# Tuning a nanobody against a TolC family protein

The starting design is a 116-residue nanobody that sits against a helical surface of a TolC family protein from an Acidobacteriota bacterium. All structures and outcomes here are computed predictions, and none comes from an experiment.

Target sequence: MGGTLTIPIFQGGRTHANVLQAEAALRQSKARLEDLRGQIDNDVRTALLDLNAAADQVEVARSSIDLAEQTLTQAQDRFAAGVSDNLEVVQAQESVASAHESYISSLYAHNLAKVELARALGNAEQGVKQYLKGK

Starting nanobody: EVQLVESGGGLVQAGGSLGLSCSASGLIIDPFWMGWYRQAPGKQREFVARIFSSGKIDYADTVKGRFTISRDNAKNTVYLQMNSLKPEDTAVYYCSSKDIFLDEYWGQGTLVTVSS

Residues are numbered sequentially along each chain, not by an antibody scheme. In the binder's CDR1 loop, Phe32 rests on target Ala55, Asp56 and Glu59. Arg50 in CDR2 and Lys98 in CDR3 both form salt bridges with that glutamate. Further along CDR3, Ile100, Phe101 and Leu102 cover a largely nonpolar patch that includes target Leu51, Val58 and Leu117. This design is the current lead until a mutant outranks it.

## Leu102Lys

Leu102 in CDR3 nestles against target Ala55, Val58 and His110. How does a lysine fare there?

Result: The mutant is far less likely to bind, by the model, and has no reliable pose. A charged group is probably hard to bury beside alanine and valine.

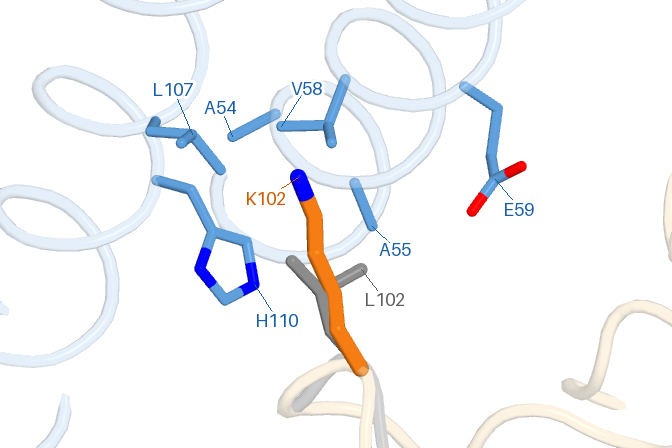
Leu102Lys laid onto the earlier pose near target Ala55, Val58 and His110, with the old side chain gray, the new one orange and target residues blue. Dashes in these pictures mark polar contacts in a single prediction; only those that persist from model to model count as bonds in the text.

## Ile29Phe/Phe32Leu/Ile100Met

In CDR1, Ile29 has no steady contact, while Phe32 touches target Ala55, Asp56 and Glu59. Ile100 in CDR3 meets target Leu51 and Asn52, and its backbone hydrogen-bonds to His110. What comes of reshaping all three?

Result: The modelled interaction gets stronger, and this mutant becomes the current lead. Phe29 and Met100 both reach target Leu48, while positions 32 and 100 keep their earlier partners. Wider nonpolar coverage may explain the gain, though no single mutation can be credited.

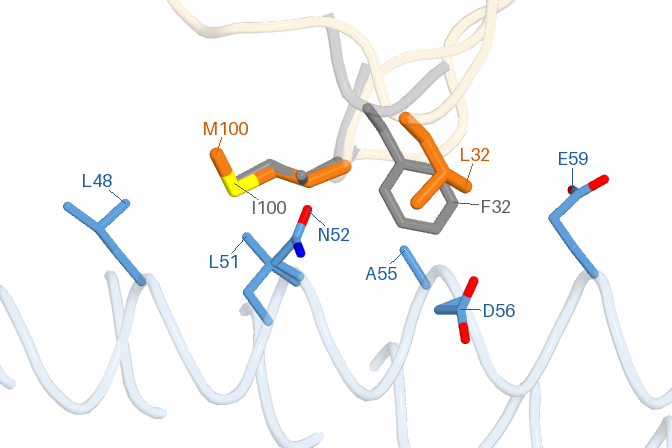
Ile100Met and Phe32Leu beside target Leu48, Leu51, Asn52, Ala55, Asp56 and Glu59.

## Phe101Arg

Phe101 in CDR3 lies against target Leu51, Lys114 and Leu117. What happens when arginine replaces it?

Result: The mutation is predicted to be neutral and is not kept. The nanobody adopts a different pose, with Arg101 just grazing target His100, so the tie does not show that arginine suits the original patch.

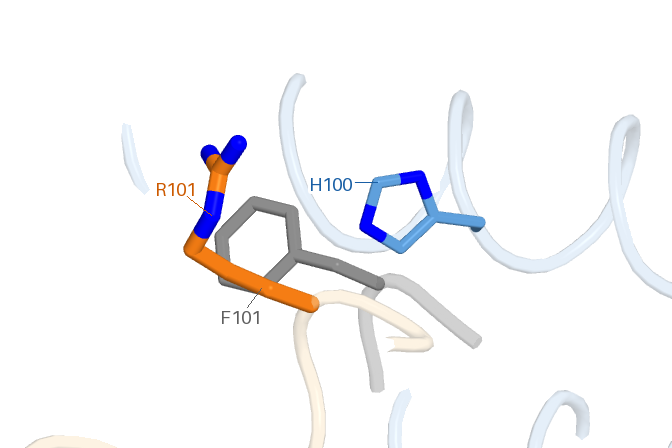
Phe101Arg near target His100, with the old binder laid onto the new pose.

## Phe52Asp

The binder's Phe52, in CDR2, leans on target Glu59. What does an aspartate do in its place?

Result: The mutant ranks far lower and cannot be placed with confidence. It likely suffers both from losing the ring and from bringing a negative charge to an acidic surface.

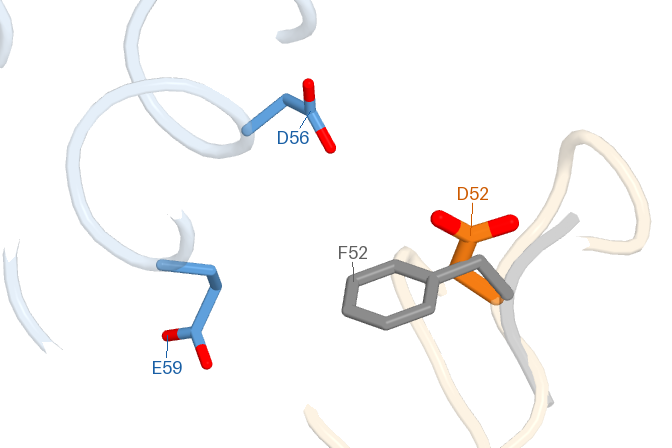
Phe52Asp laid onto the earlier pose beside target Asp56 and Glu59.

## Asp103Asn

Asp103 in CDR3 has no steady partner on the target. Does turning its acid into an amide matter?

Result: The mutation is predicted to be beneficial and joins the current lead. Asn103 has no steady partner either, so contacts do not explain the gain. Shedding a negative charge may ease the approach to an acidic site.

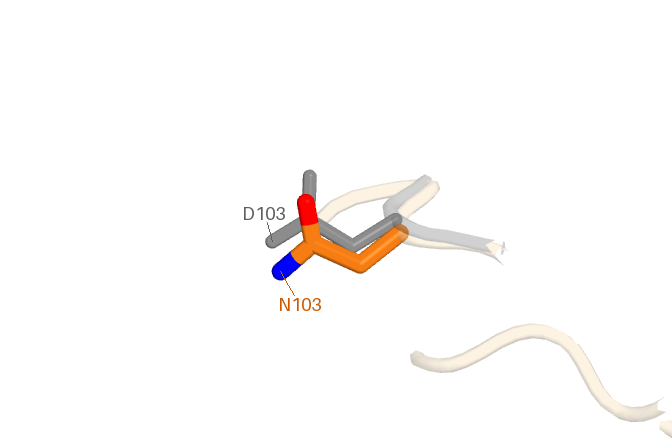
Asp103Asn, with no target residue close enough to be drawn.

## Lys56Arg

The binder's Lys56, in CDR2, makes no lasting contact with the target. What follows from exchanging one positive side chain for another?

Result: The calculation favors this mutant, which becomes the current lead. Arg56 forms a salt bridge with target Asp56. Arginine's longer reach and broad charged tip probably engage the carboxylate more readily.

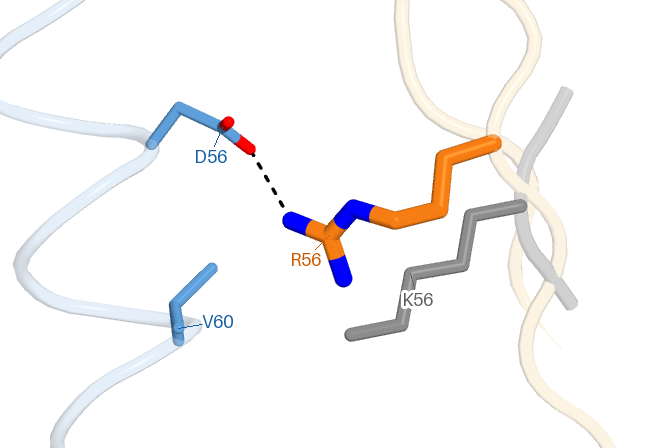
Lys56Arg with target Asp56 and Val60.

## Leu102Ser

Binder Leu102 still sits on target Ala55, Val58 and His110. How does a small, polar serine compare?

Result: The modelled interaction gets weaker, so leucine stays. Ser102 only brushes His110. Elsewhere, binder Trp33 loses a hydrogen bond to target Glu59, and Phe101 leaves target Lys114. Leucine's fit seems to steady other parts of the interface.

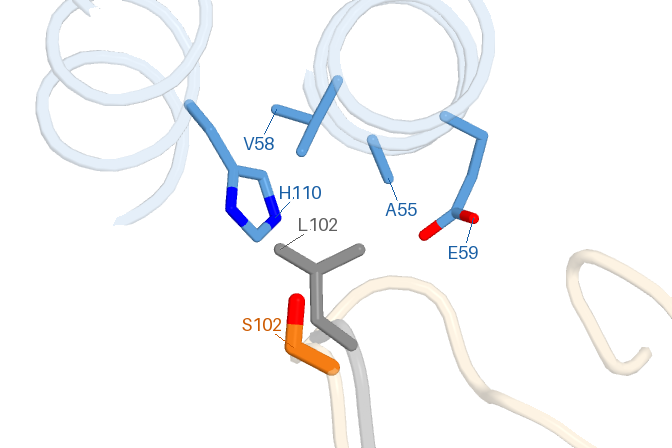
Leu102Ser among target Ala55, Val58, Glu59 and His110.

## Leu32Thr/Arg50Gln/Ser53Arg

Leu32 in CDR1 covers target Ala55 and Asp56. In CDR2, Arg50 pairs with target Glu59 and hydrogen-bonds to Ser63, while binder Ser53 skims target Asn52. How do these mutations play out together?

Result: The combination is strongly disfavored by the calculation. Thr32 makes only faint contact, Gln50 hydrogen-bonds to target Arg62 and Ser63, and Arg53 bonds to target Asn52. Binder Phe52 and Arg56 pick up target Val60, but the salt bridges from positions 50 and 56 disappear, as do Phe29's packing and Trp33's hydrogen bond. Lys98 also ends up near the like charge of target Arg62. The new contacts apparently cannot repay these costs, though the blame cannot be divided here.

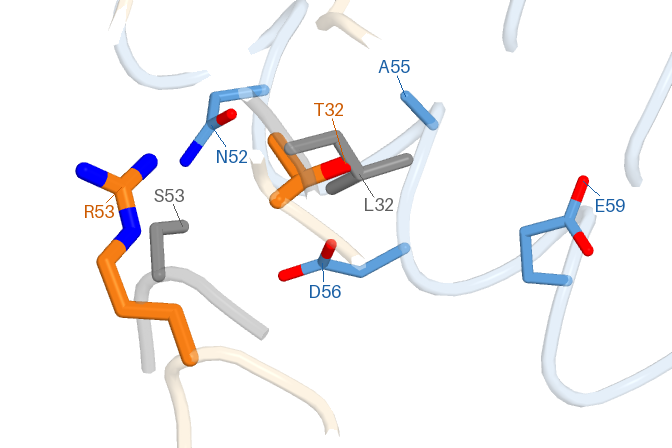
Leu32Thr and Ser53Arg near target Asn52, Ala55, Asp56 and Glu59.

## Phe52Glu

In the current lead, binder Phe52 spans target Asp56 and Glu59. What about glutamate, one carbon longer than aspartate?

Result: This mutation is predicted to be highly deleterious, and no dependable pose emerges. As with aspartate, lost packing and repulsion between acids are the likely causes.

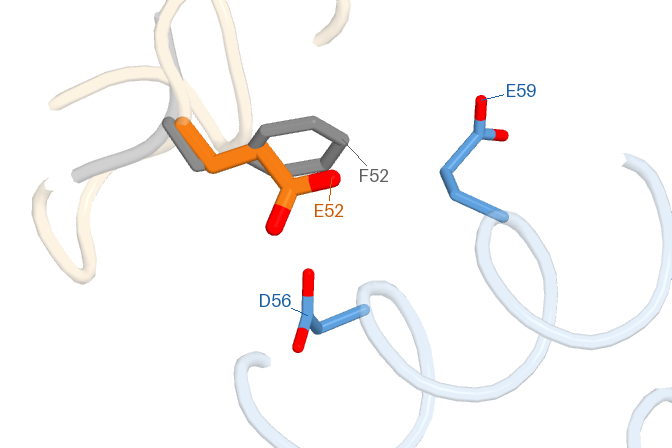
Phe52Glu laid onto the earlier pose beside target Asp56 and Glu59.

## Leu32Phe/Arg56Met/Met100Leu

Binder Leu32 touches target Ala55 and Asp56, and Arg56 pairs with that same aspartate. Met100 rests on target Leu51, with a backbone hydrogen bond to His110. What happens when all three change?

Result: The modelled interaction gets much weaker. Phe32 and Leu100 keep those contacts and add target Asn52, which also gains a hydrogen bond from binder Ser53. However, Met56 finds no steady partner, and binder Trp33 and Phe52 let go of target Glu59. A looser hold on the two acids is a plausible cause, although no mutation is isolated.

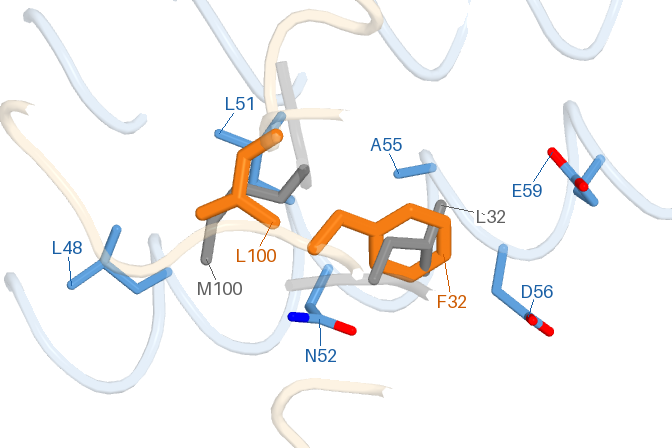
Met100Leu and Leu32Phe beside target Leu48, Leu51, Asn52, Ala55, Asp56 and Glu59.

## Phe52Val

The ring of binder Phe52 lies over target Asp56 and Glu59. How does a smaller nonpolar side chain perform?

Result: The mutant ranks far below the current lead. The pose shifts, Val52 meets target Ala53, and both Trp33 and Arg50 lose target Glu59. Since valine adds no charge, the ring's size and shape appear to matter in themselves.

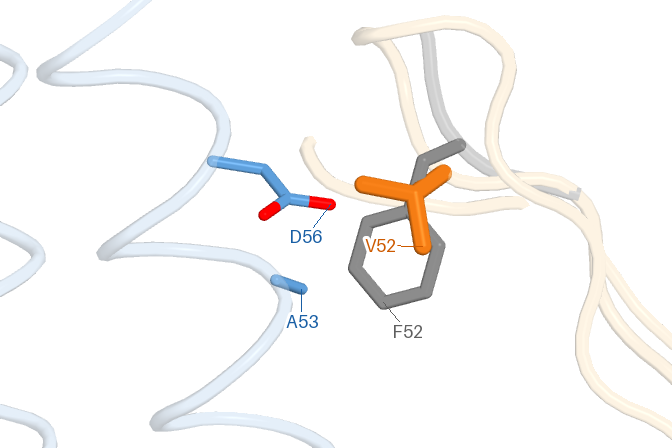
Phe52Val near target Ala53 and Asp56, with the old binder laid onto the new pose.

## Lys98His

Lys98 in CDR3 lies against target Glu59 and forms a salt bridge with it. What is the effect of histidine?

Result: By the model, this mutant is much less likely to bind. His98 hydrogen-bonds to Glu59, but the pose moves and binder Trp33 loses its own bond to that residue. Shorter and mostly uncharged, histidine probably cannot stand in for the ion pair.

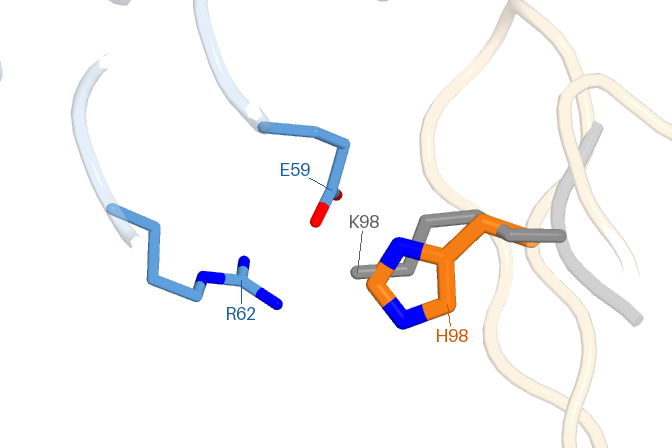
Lys98His with target Glu59 and Arg62.

## Leu102Ile

Binder Leu102 contacts target Ala55, Val58 and His110. Isoleucine has the same atoms but branches nearer the backbone, so does the swap register?

Result: The calculation strongly disfavors it. Ile102 keeps Ala55 and His110 but misses Val58, suggesting that this spot selects for shape as well as nonpolar character. The contacts do not explain why it costs more than serine.

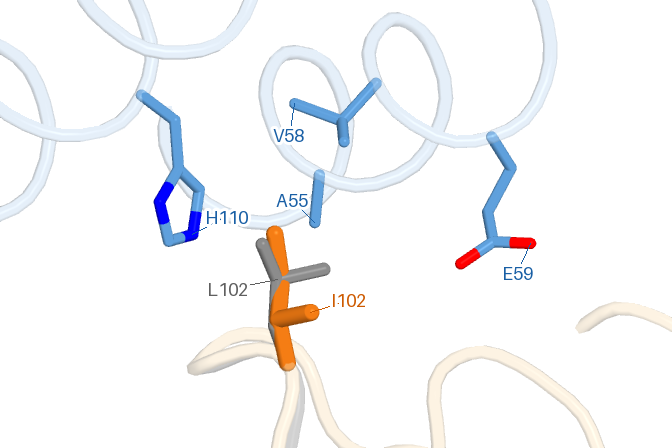
Leu102Ile among target Ala55, Val58, Glu59 and His110.

## Met100Trp/Phe101Met/Leu102Ile

In CDR3, Met100 contacts target Leu51 and His110, Phe101 covers target Leu51, Lys114 and Leu117, and Leu102 meets target Ala55, Val58 and His110. How does a different nonpolar trio fare?

Result: It ranks far lower, with no trustworthy pose. Leu102Ile is very costly alone and may be enough to explain this, leaving the effects of the other two mutations unknown.

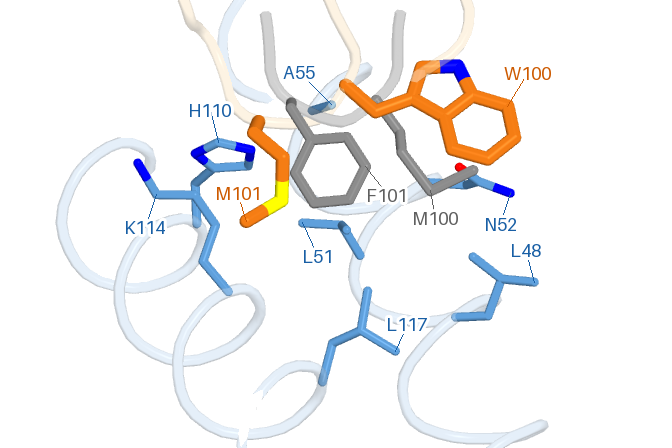
Met100Trp and Phe101Met near target Leu48, Leu51, His110, Lys114 and Leu117.

## Phe52Arg

Binder Phe52 rests on two acids, target Asp56 and Glu59. What does a positive side chain make of them?

Result: The mutation is predicted to be deleterious, though less so than the other replacements here. Arg52 hardly reaches Glu59, binder Arg50 and Arg56 lose their salt bridges, and Trp33 loses its packing. The phenyl ring may support these neighbors in a way that another charge cannot.

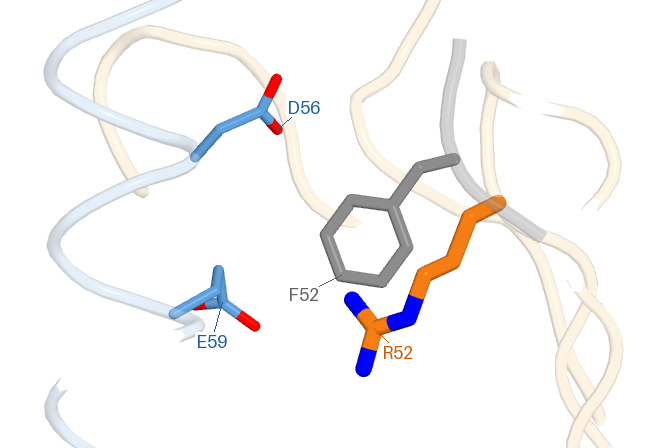
Phe52Arg beside target Asp56 and Glu59.

## Leu32Thr

Leu32 in CDR1 sits on target Ala55 and Asp56. What does threonine do without accompanying mutations?

Result: The modelled interaction gets far weaker. Thr32 keeps both contacts and adds a hydrogen bond to target Asn52, but binder Arg56 loses its salt bridge to target Asp56. The same bridge vanishes in the triple mutant containing Thr32, hinting that this position influences how CDR2 sits.

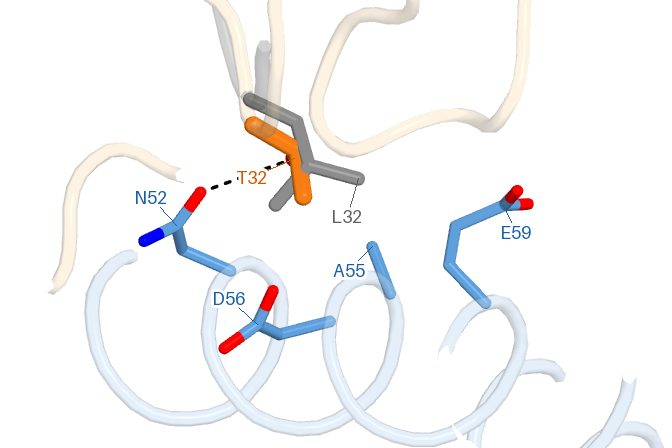
Leu32Thr near target Asn52, Ala55, Asp56 and Glu59.

## Trp33Ser

Trp33 in CDR1 presses against target Glu59 and hydrogen-bonds to it. What changes with serine, a much smaller hydrogen-bond donor?

Result: The mutant ranks lower, and the current lead stands. Ser33 makes no steady contact, and binder Arg50 loses its salt bridge to Glu59. The tryptophan ring likely helps organize the side chains around this glutamate.

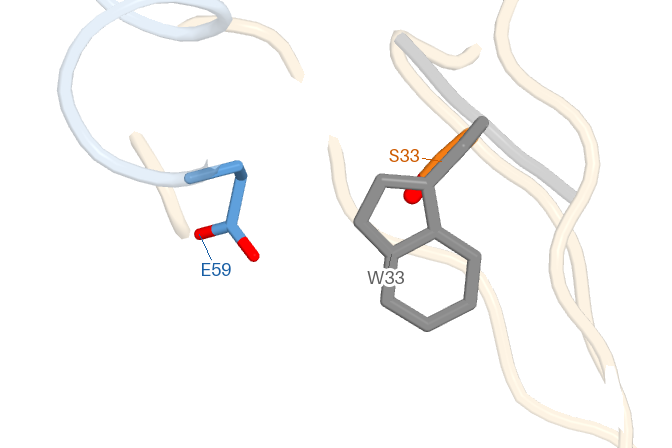
Trp33Ser beside target Glu59.

## The final design and what the target wants

The best design carries Ile29Phe/Phe32Leu/Lys56Arg/Ile100Met/Asp103Asn. It ranks far higher than the start, and its interface is predicted with moderate confidence.

Final nanobody: EVQLVESGGGLVQAGGSLGLSCSASGLIFDPLWMGWYRQAPGKQREFVARIFSSGRIDYADTVKGRFTISRDNAKNTVYLQMNSLKPEDTAVYYCSSKDMFLNEYWGQGTLVTVSS

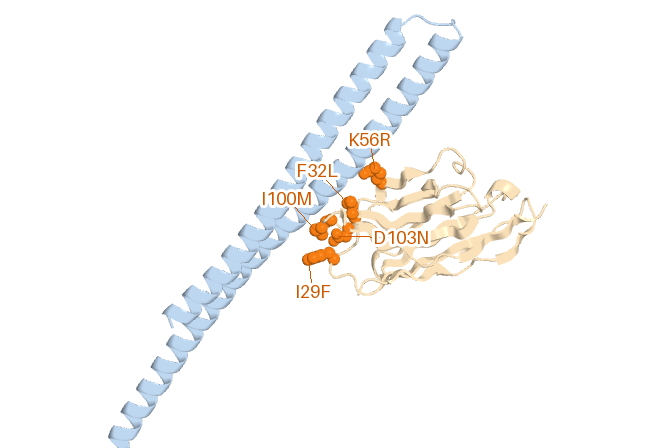
The whole final complex, with the target pale blue, the binder pale orange and side chains that differ from the start as orange spheres.

On the target's acidic patch, the predictions favor positive charges supported by bulky neighbors. Binder Arg50 and Lys98 pair with target Glu59, and binder Arg56 pairs with target Asp56. Around them, the preferred binder residues are leucine at 32, a hydrogen-bonding tryptophan at 33 and phenylalanine at 52. Position 103 does better as a neutral amide than as an acid, despite lacking a steady contact.

On the nonpolar patch, the predictions favor well-fitted hydrophobic side chains, most clearly binder Leu102 against target Ala55, Val58 and His110. Phe29 and Met100 cover target Leu48 and Leu51, although their benefit is seen only in combination with Leu32. Phe101 extends the coverage to target Leu117, and arginine matches it only in a different pose.

The calculations argue against acidic, small or positive replacements for binder Phe52, against charge, polarity or altered branching at 102, and against shrinking Trp33. They also caution against counting new contacts as progress, since every mutant that gains a hydrogen bond while losing a salt bridge to target Asp56 or Glu59 ranks far lower.